# Editing an antibody Fv against YgiN

The target is the quinol monooxygenase YgiN from Cytophagales, possibly a single domain of it. The binding site spans two helical stretches, a strand and adjoining loop residues.

Target sequence: MALSTEQAFSQPKPQLVRMAQIVVDPAQLEAYNAALKEEIDASIRLEPGVLTLYAMSEKDNPTHITILEIYADSAAYKAHIQTPHFLKYKTGTKDMVTSLKLVETVPLIPGMKIKE

Starting antibody Fv: VH: QVQLVQSGAEVKKPGASVKVSCKASGYDSDEAVISWVRQAPGQGIEWMGWIIPYSGATNYAQKVQGRVTMTTDRSTSTAYMDLRSLRSDDTAVYYCARSQYFEAFGIVYFSGLQVWGQGTTVTVSS VL: DVVMTQSPLSLPVTLGQPASISCRSSQSLLDIFGFNNLNWFQQRPGQSPRRLIYKASSRLSGVPDRFSGSGSGTDFTLKISRVEAEDVGFYYCMQDLQQPLTFGGGTKVEIK

Numbering runs sequentially along each chain, not by an antibody convention. All structures and binding outcomes here are predictions from modeling, not measurements. Each mutant is built on the current lead, initially the starting Fv, and compared with it.

## VH E31S

What happens when this CDR-H1 glutamate becomes serine?

Prediction: E31S leaves predicted binding unchanged and is not kept. VH Glu31 forms a salt bridge with target Lys90 and packs against target Leu100, while serine only grazes the leucine. The salt bridge appears to add little.

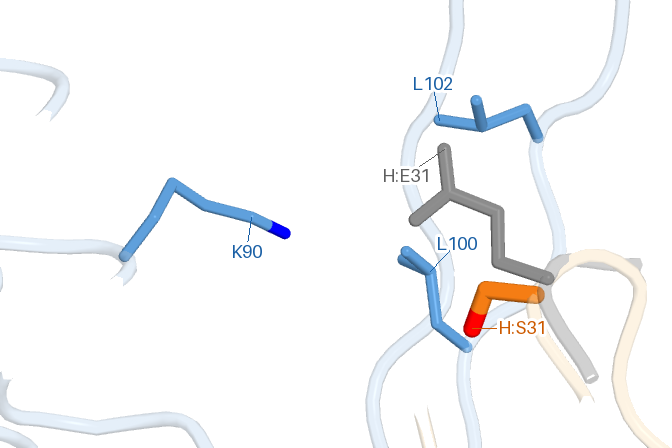
VH E31S, with the old side chain gray, the new one orange, and target Lys90, Leu100 and Leu102 blue. Throughout, dashed lines are the polar contacts of just the one model drawn; the text follows the consensus of the predictions, so the two can differ.

## VH F102L+F105G

How does CDR-H3 fare with two phenylalanines replaced?

Prediction: F102L+F105G is strongly disfavored by the calculation and is dropped. VH Phe102 lies against target Lys90, Thr91 and Lys94; leucine meets target Phe86 and Lys90 instead. Glycine loses the hold of VH Phe105 on target Gln82 and Leu87. Lost packing is a likely cause, though neither edit is isolated.

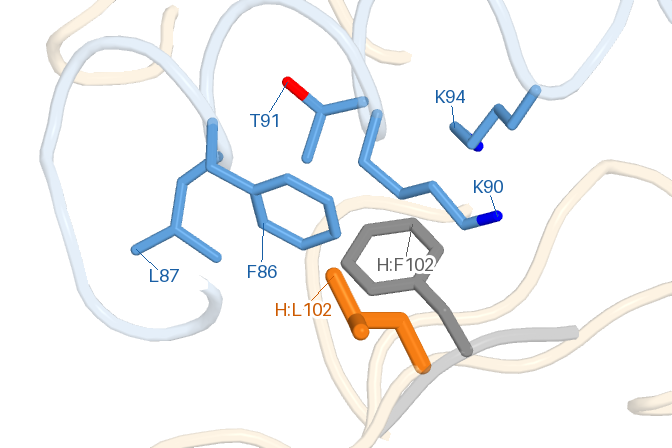
VH F102L near target Phe86, Lys90, Thr91 and Lys94.

## VL Y54I+L60G

What follows from changing a framework tyrosine and a CDR-L2 leucine?

Prediction: With Y54I+L60G, predicted binding is reduced, so the current lead stays. VL Tyr54 hydrogen-bonds to target Gln28 and packs against it and target Asp95; isoleucine keeps only the Asp95 contact. Glycine removes the light contacts of VL Leu60, and VL Arg59 loses its backbone bond to Gln28. A looser grip on Gln28 may explain the pair's result.

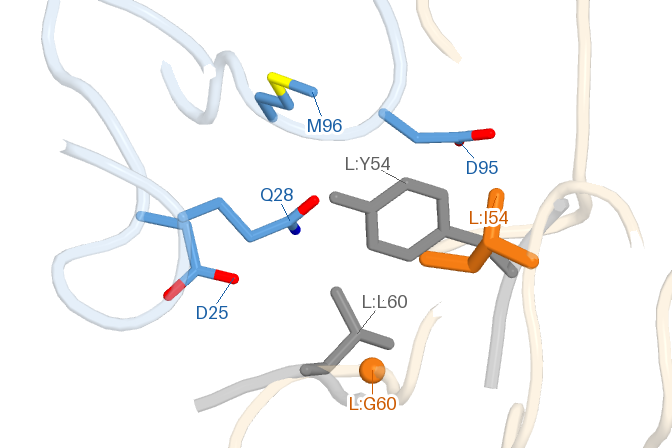
VL Y54I+L60G near target Asp25, Gln28 and Asp95.

## VL D96N

What does neutralizing this CDR-L3 aspartate do?

Prediction: D96N is predicted to stabilize the complex and becomes the current lead. VL Asp96 forms a salt bridge with target Lys94 but also sits near the negative target Asp95. Asparagine only brushes both, while VL Asn37 gains a hydrogen bond to Lys94. Relief from repulsion plausibly outweighs the lost bridge.

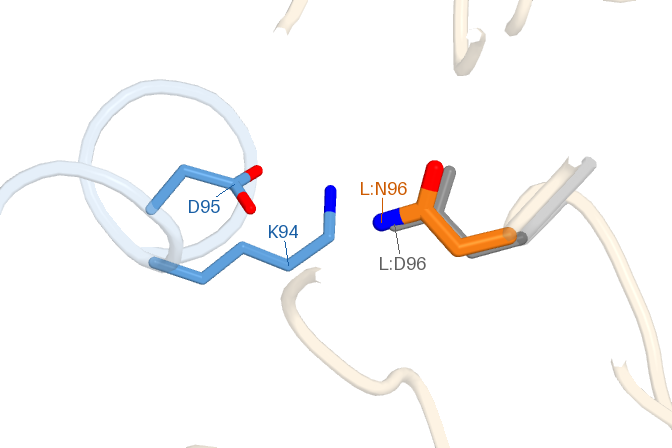
VL D96N beside target Lys94 and Asp95.

## VL F33Y

Does a hydroxyl on this CDR-L1 ring matter?

Prediction: F33Y makes no real difference to predicted binding and is set aside. Both rings rest on target Leu87, Lys88 and Thr91, and the hydroxyl finds no hydrogen-bond partner on the target.

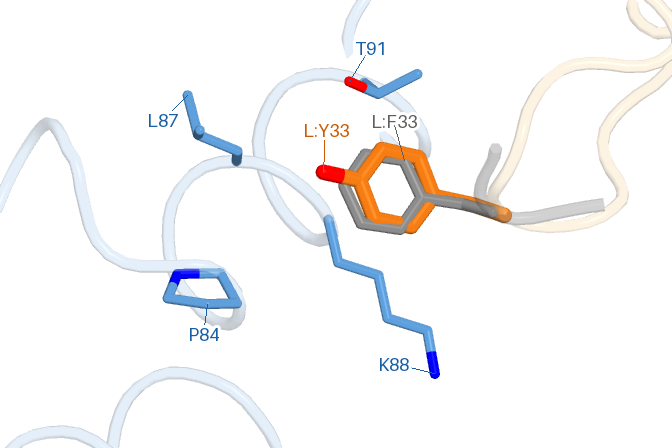
VL F33Y with target Leu87, Lys88 and Thr91.

## VL F35L

What if this CDR-L1 phenylalanine becomes leucine?

Prediction: F35L sharply reduces predicted binding and is discarded. VL Phe35 covers target Lys88, Thr91 and Gly92, whereas leucine hardly reaches Gly92. Glycine leaves the helix backbone exposed, a surface that probably suits a broad, flat ring.

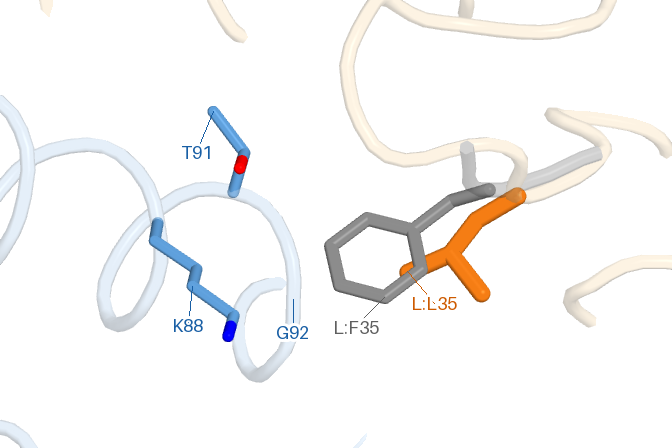
VL F35L with target Lys88, Thr91 and Gly92.

## VL D31I

How does isoleucine compare with aspartate at this CDR-L1 position?

Prediction: D31I is predicted to destabilize the complex greatly and is not adopted. VL Asp31 only skims target Thr91. Isoleucine packs against that threonine, as now does VH Tyr109, but VL Phe33 loses its contact there. The branched side chain may disturb the loop's aromatic packing, although the contacts do not explain so large a drop.

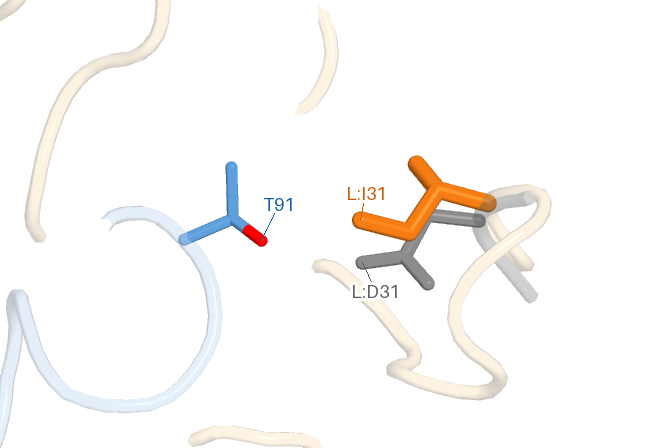
VL D31I beside target Thr91.

## VH S111A

What comes of removing this CDR-H3 hydroxyl?

Prediction: With S111A, predicted binding is improved, and the mutant becomes the current lead. Serine and alanine both pack against target Lys94 and Asp95. Nearby, VH Gln100 gains packing on target Val97 and VH Phe102 on Lys94, while a few other contacts lapse. Alanine may fit better because it has no polar group to bury.

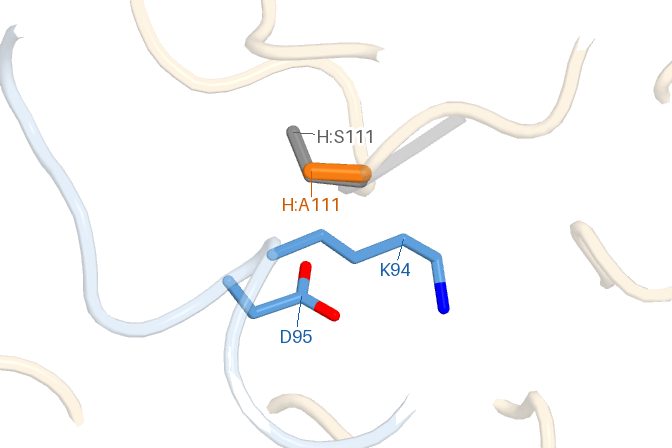
VH S111A against target Lys94 and Asp95.

## VH Q100M

What does methionine do in place of this CDR-H3 glutamine?

Prediction: Q100M leaves predicted binding about the same, and the current lead holds. VH Gln100 packs against target Val97 and hydrogen-bonds to the backbone of target Thr98. Methionine gives up that bond but spreads across target Val97, Ser99 and Leu100, apparently an even trade.

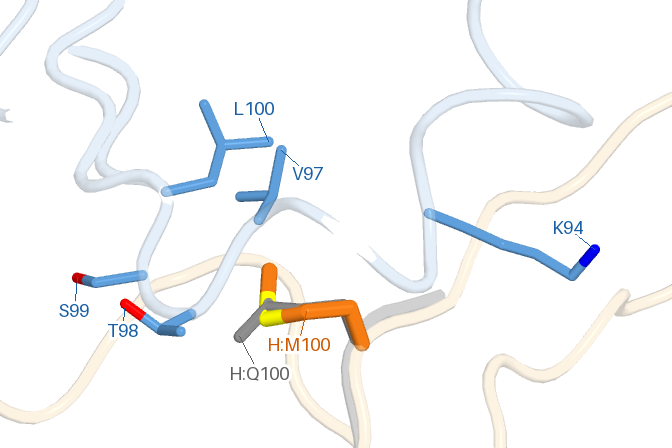
VH Q100M along target Val97, Thr98, Ser99 and Leu100.

## VH V33L+F110I

What is the effect of paired hydrophobic swaps in CDR-H1 and CDR-H3?

Prediction: V33L+F110I is favored by the calculation and takes over as the current lead. Neither residue at VH 33 makes steady target contact, and both at VH 110 merely brush target Lys94. The contacts do not explain the gain. Better packing within the antibody is possible, but neither edit can be credited alone.

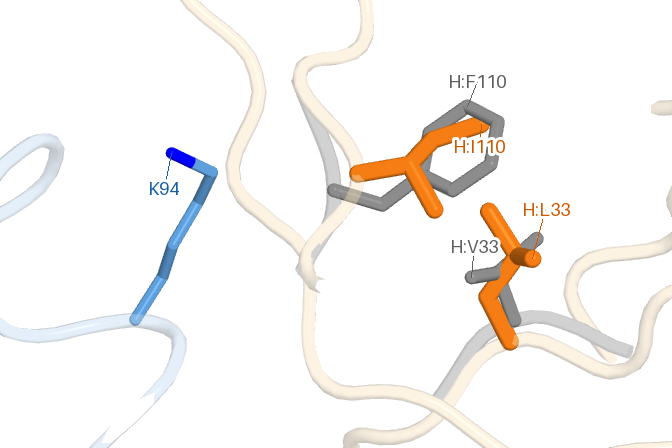
VH V33L+F110I, with target Lys94.

## VH F102L + VL L60I

How do these CDR-H3 and CDR-L2 edits behave together?

Prediction: F102L+L60I greatly reduces predicted binding and is dropped. Leucine at VH 102 meets target Leu87 and Lys90, giving up the ring's contacts with target Thr91 and Lys94. VL Ile60 retains only a glancing contact with target Asp25, and VL Ser61 loses its bond to the backbone of target Ala27. Either edit could contribute.

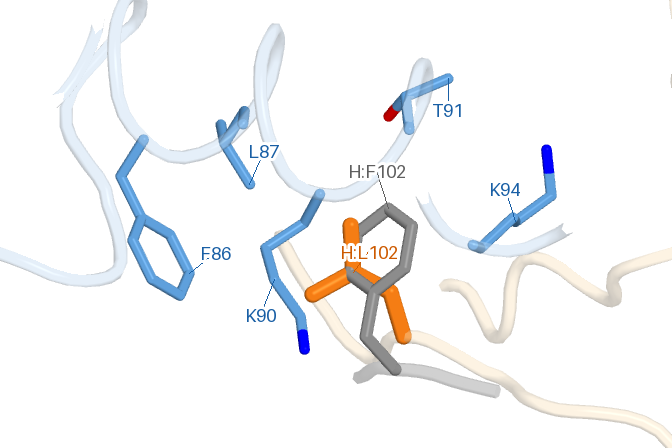
VH F102L near target Leu87, Lys90, Thr91 and Lys94.

## VH Q100M with Leu33 and Ile110 present

How does methionine fare in this background?

Prediction: Q100M is neutral in the calculation and is not kept. VH Gln100 here packs only against target Val97, and methionine adds target Ser99 and Leu100. Wider contact with this strand seems to bring no net benefit.

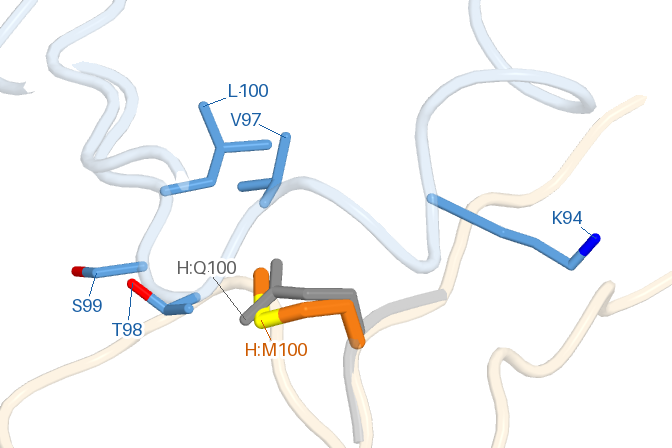
VH Q100M beside target Val97, Ser99 and Leu100.

## VH F105Q + VL K55L

What if a CDR-H3 ring turns polar while a CDR-L2 lysine turns hydrophobic?

Prediction: F105Q+K55L is predicted to destabilize the complex, so the current lead remains. VH Gln105 loses the ring's packing on target Leu87 and scarcely meets target Gln82. VL Lys55 packs against target Gly92 and hydrogen-bonds to its backbone, a bond that leucine's side chain cannot make. Both losses plausibly matter.

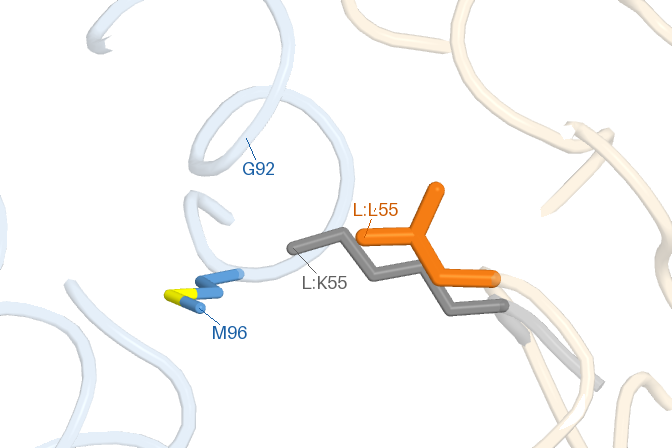
VL K55L near target Gly92 and Met96.

## VL N37H

What changes with histidine at this CDR-L1 position?

Prediction: With N37H, predicted binding is unchanged, and the edit is left out. VL Asn37 now only grazes target Lys94. Histidine also brushes target Thr91, while VL Lys55 loses its packing on target Gly92. These small shifts seem to count for little.

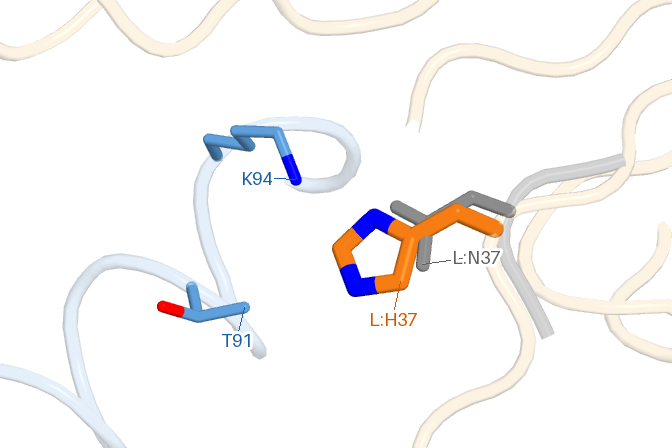
VL N37H near target Thr91 and Lys94.

## VH Q100M + VL N37H

What happens when these two edits are combined?

Prediction: Q100M+N37H is neither favored nor disfavored by the calculation, and the current lead stays. Each repeats its solo behavior: VH Met100 extends from target Val97 to Ser99 and Leu100, and VL His37 skims target Thr91 and Lys94. There is no sign of cooperation.

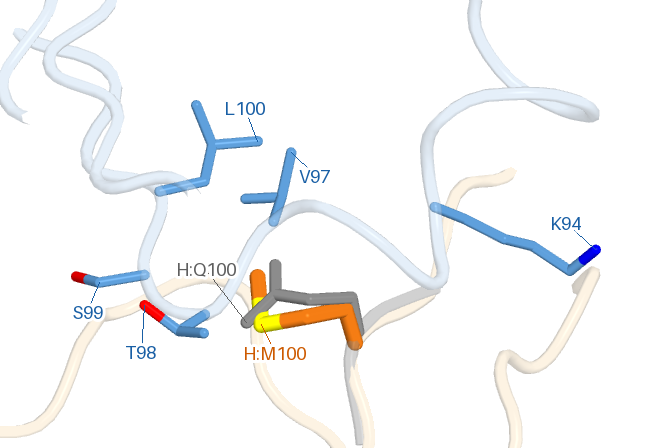
VH Q100M with target Val97, Ser99 and Leu100.

## VL S61L

How does leucine compare with serine in CDR-L2?

Prediction: S61L reduces predicted binding and is discarded. VL Ser61 hydrogen-bonds to target Asp25 through both backbone and side chain, and to the backbone of target Ala27. Leucine exchanges all this for packing on target Pro26. The start of this helix evidently suits a small hydrogen-bonding residue better.

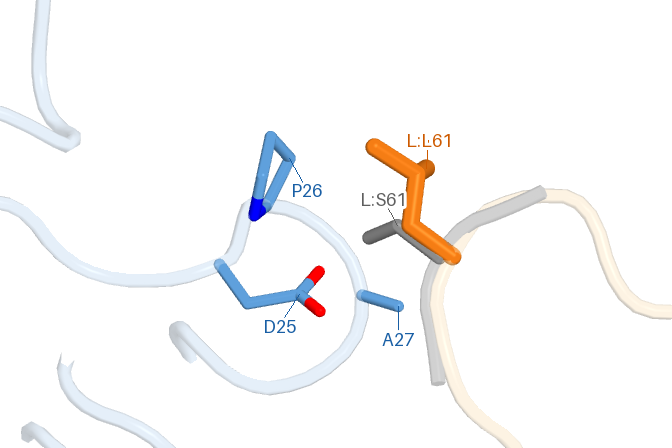
VL S61L beside target Asp25, Pro26 and Ala27.

## VH F102L + VL L60K

What results from pairing the CDR-H3 leucine with a CDR-L2 lysine?

Prediction: F102L+L60K is disfavored by the calculation and is not adopted. VH Leu102 keeps target Lys90 and Thr91 but loses Lys94. VL Lys60 only brushes target Asp25 and Ala27, forming no salt bridge. VL Tyr54 and Ser61 lose hydrogen bonds to target Asp25, Ala27 and Gln28, and new bonds elsewhere apparently do not compensate. All three mutants containing F102L fare worse, but none tests it alone.

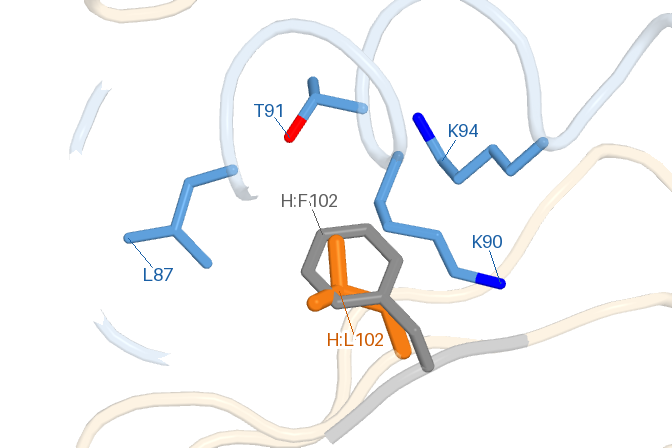
VH F102L with target Leu87, Lys90, Thr91 and Lys94.

## The final design

The best design overall carries VH V33L+F110I+S111A and VL D96N. Its predicted binding is greatly improved over the start, and its interface is modeled with confidence.

Final sequence: VH: QVQLVQSGAEVKKPGASVKVSCKASGYDSDEALISWVRQAPGQGIEWMGWIIPYSGATNYAQKVQGRVTMTTDRSTSTAYMDLRSLRSDDTAVYYCARSQYFEAFGIVYIAGLQVWGQGTTVTVSS VL: DVVMTQSPLSLPVTLGQPASISCRSSQSLLDIFGFNNLNWFQQRPGQSPRRLIYKASSRLSGVPDRFSGSGSGTDFTLKISRVEAEDVGFYYCMQNLQQPLTFGGGTKVEIK

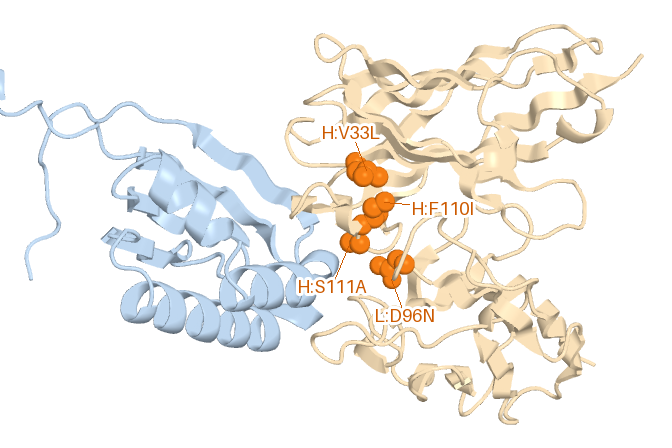
The whole final complex, with the target pale blue, the binder pale orange and side chains that differ from the start as orange spheres.

## What this target wants

The predictions favor aromatic rings across the target helix from Gln82 to Lys94. The clearest case is VL Phe35, over target Thr91 and Gly92. VH Phe102 and Phe105 also look worth keeping, though they are only changed alongside other edits, and VL 33 accepts phenylalanine or tyrosine.

Near target Lys94 and Asp95, the calculation prefers neutral asparagine at VL 96 and small, nonpolar alanine at VH 111, with VL Arg51 supplying a salt bridge to Asp95. VH Leu33 and Ile110 are favored as a pair. Hydrogen-bonding residues suit the other anchors: VL Ser61 at target Asp25 and Ala27 and, less certainly, VL Tyr54 at target Gln28 and VL Lys55 at target Gly92. VH 31, VH 100 and VL 37 tolerate the alternatives tried.

The predictions argue against shrinking the aromatic side chains, placing aspartate at VL 96 beside target Asp95, or putting bulky aliphatic residues at VL 31 or VL 61.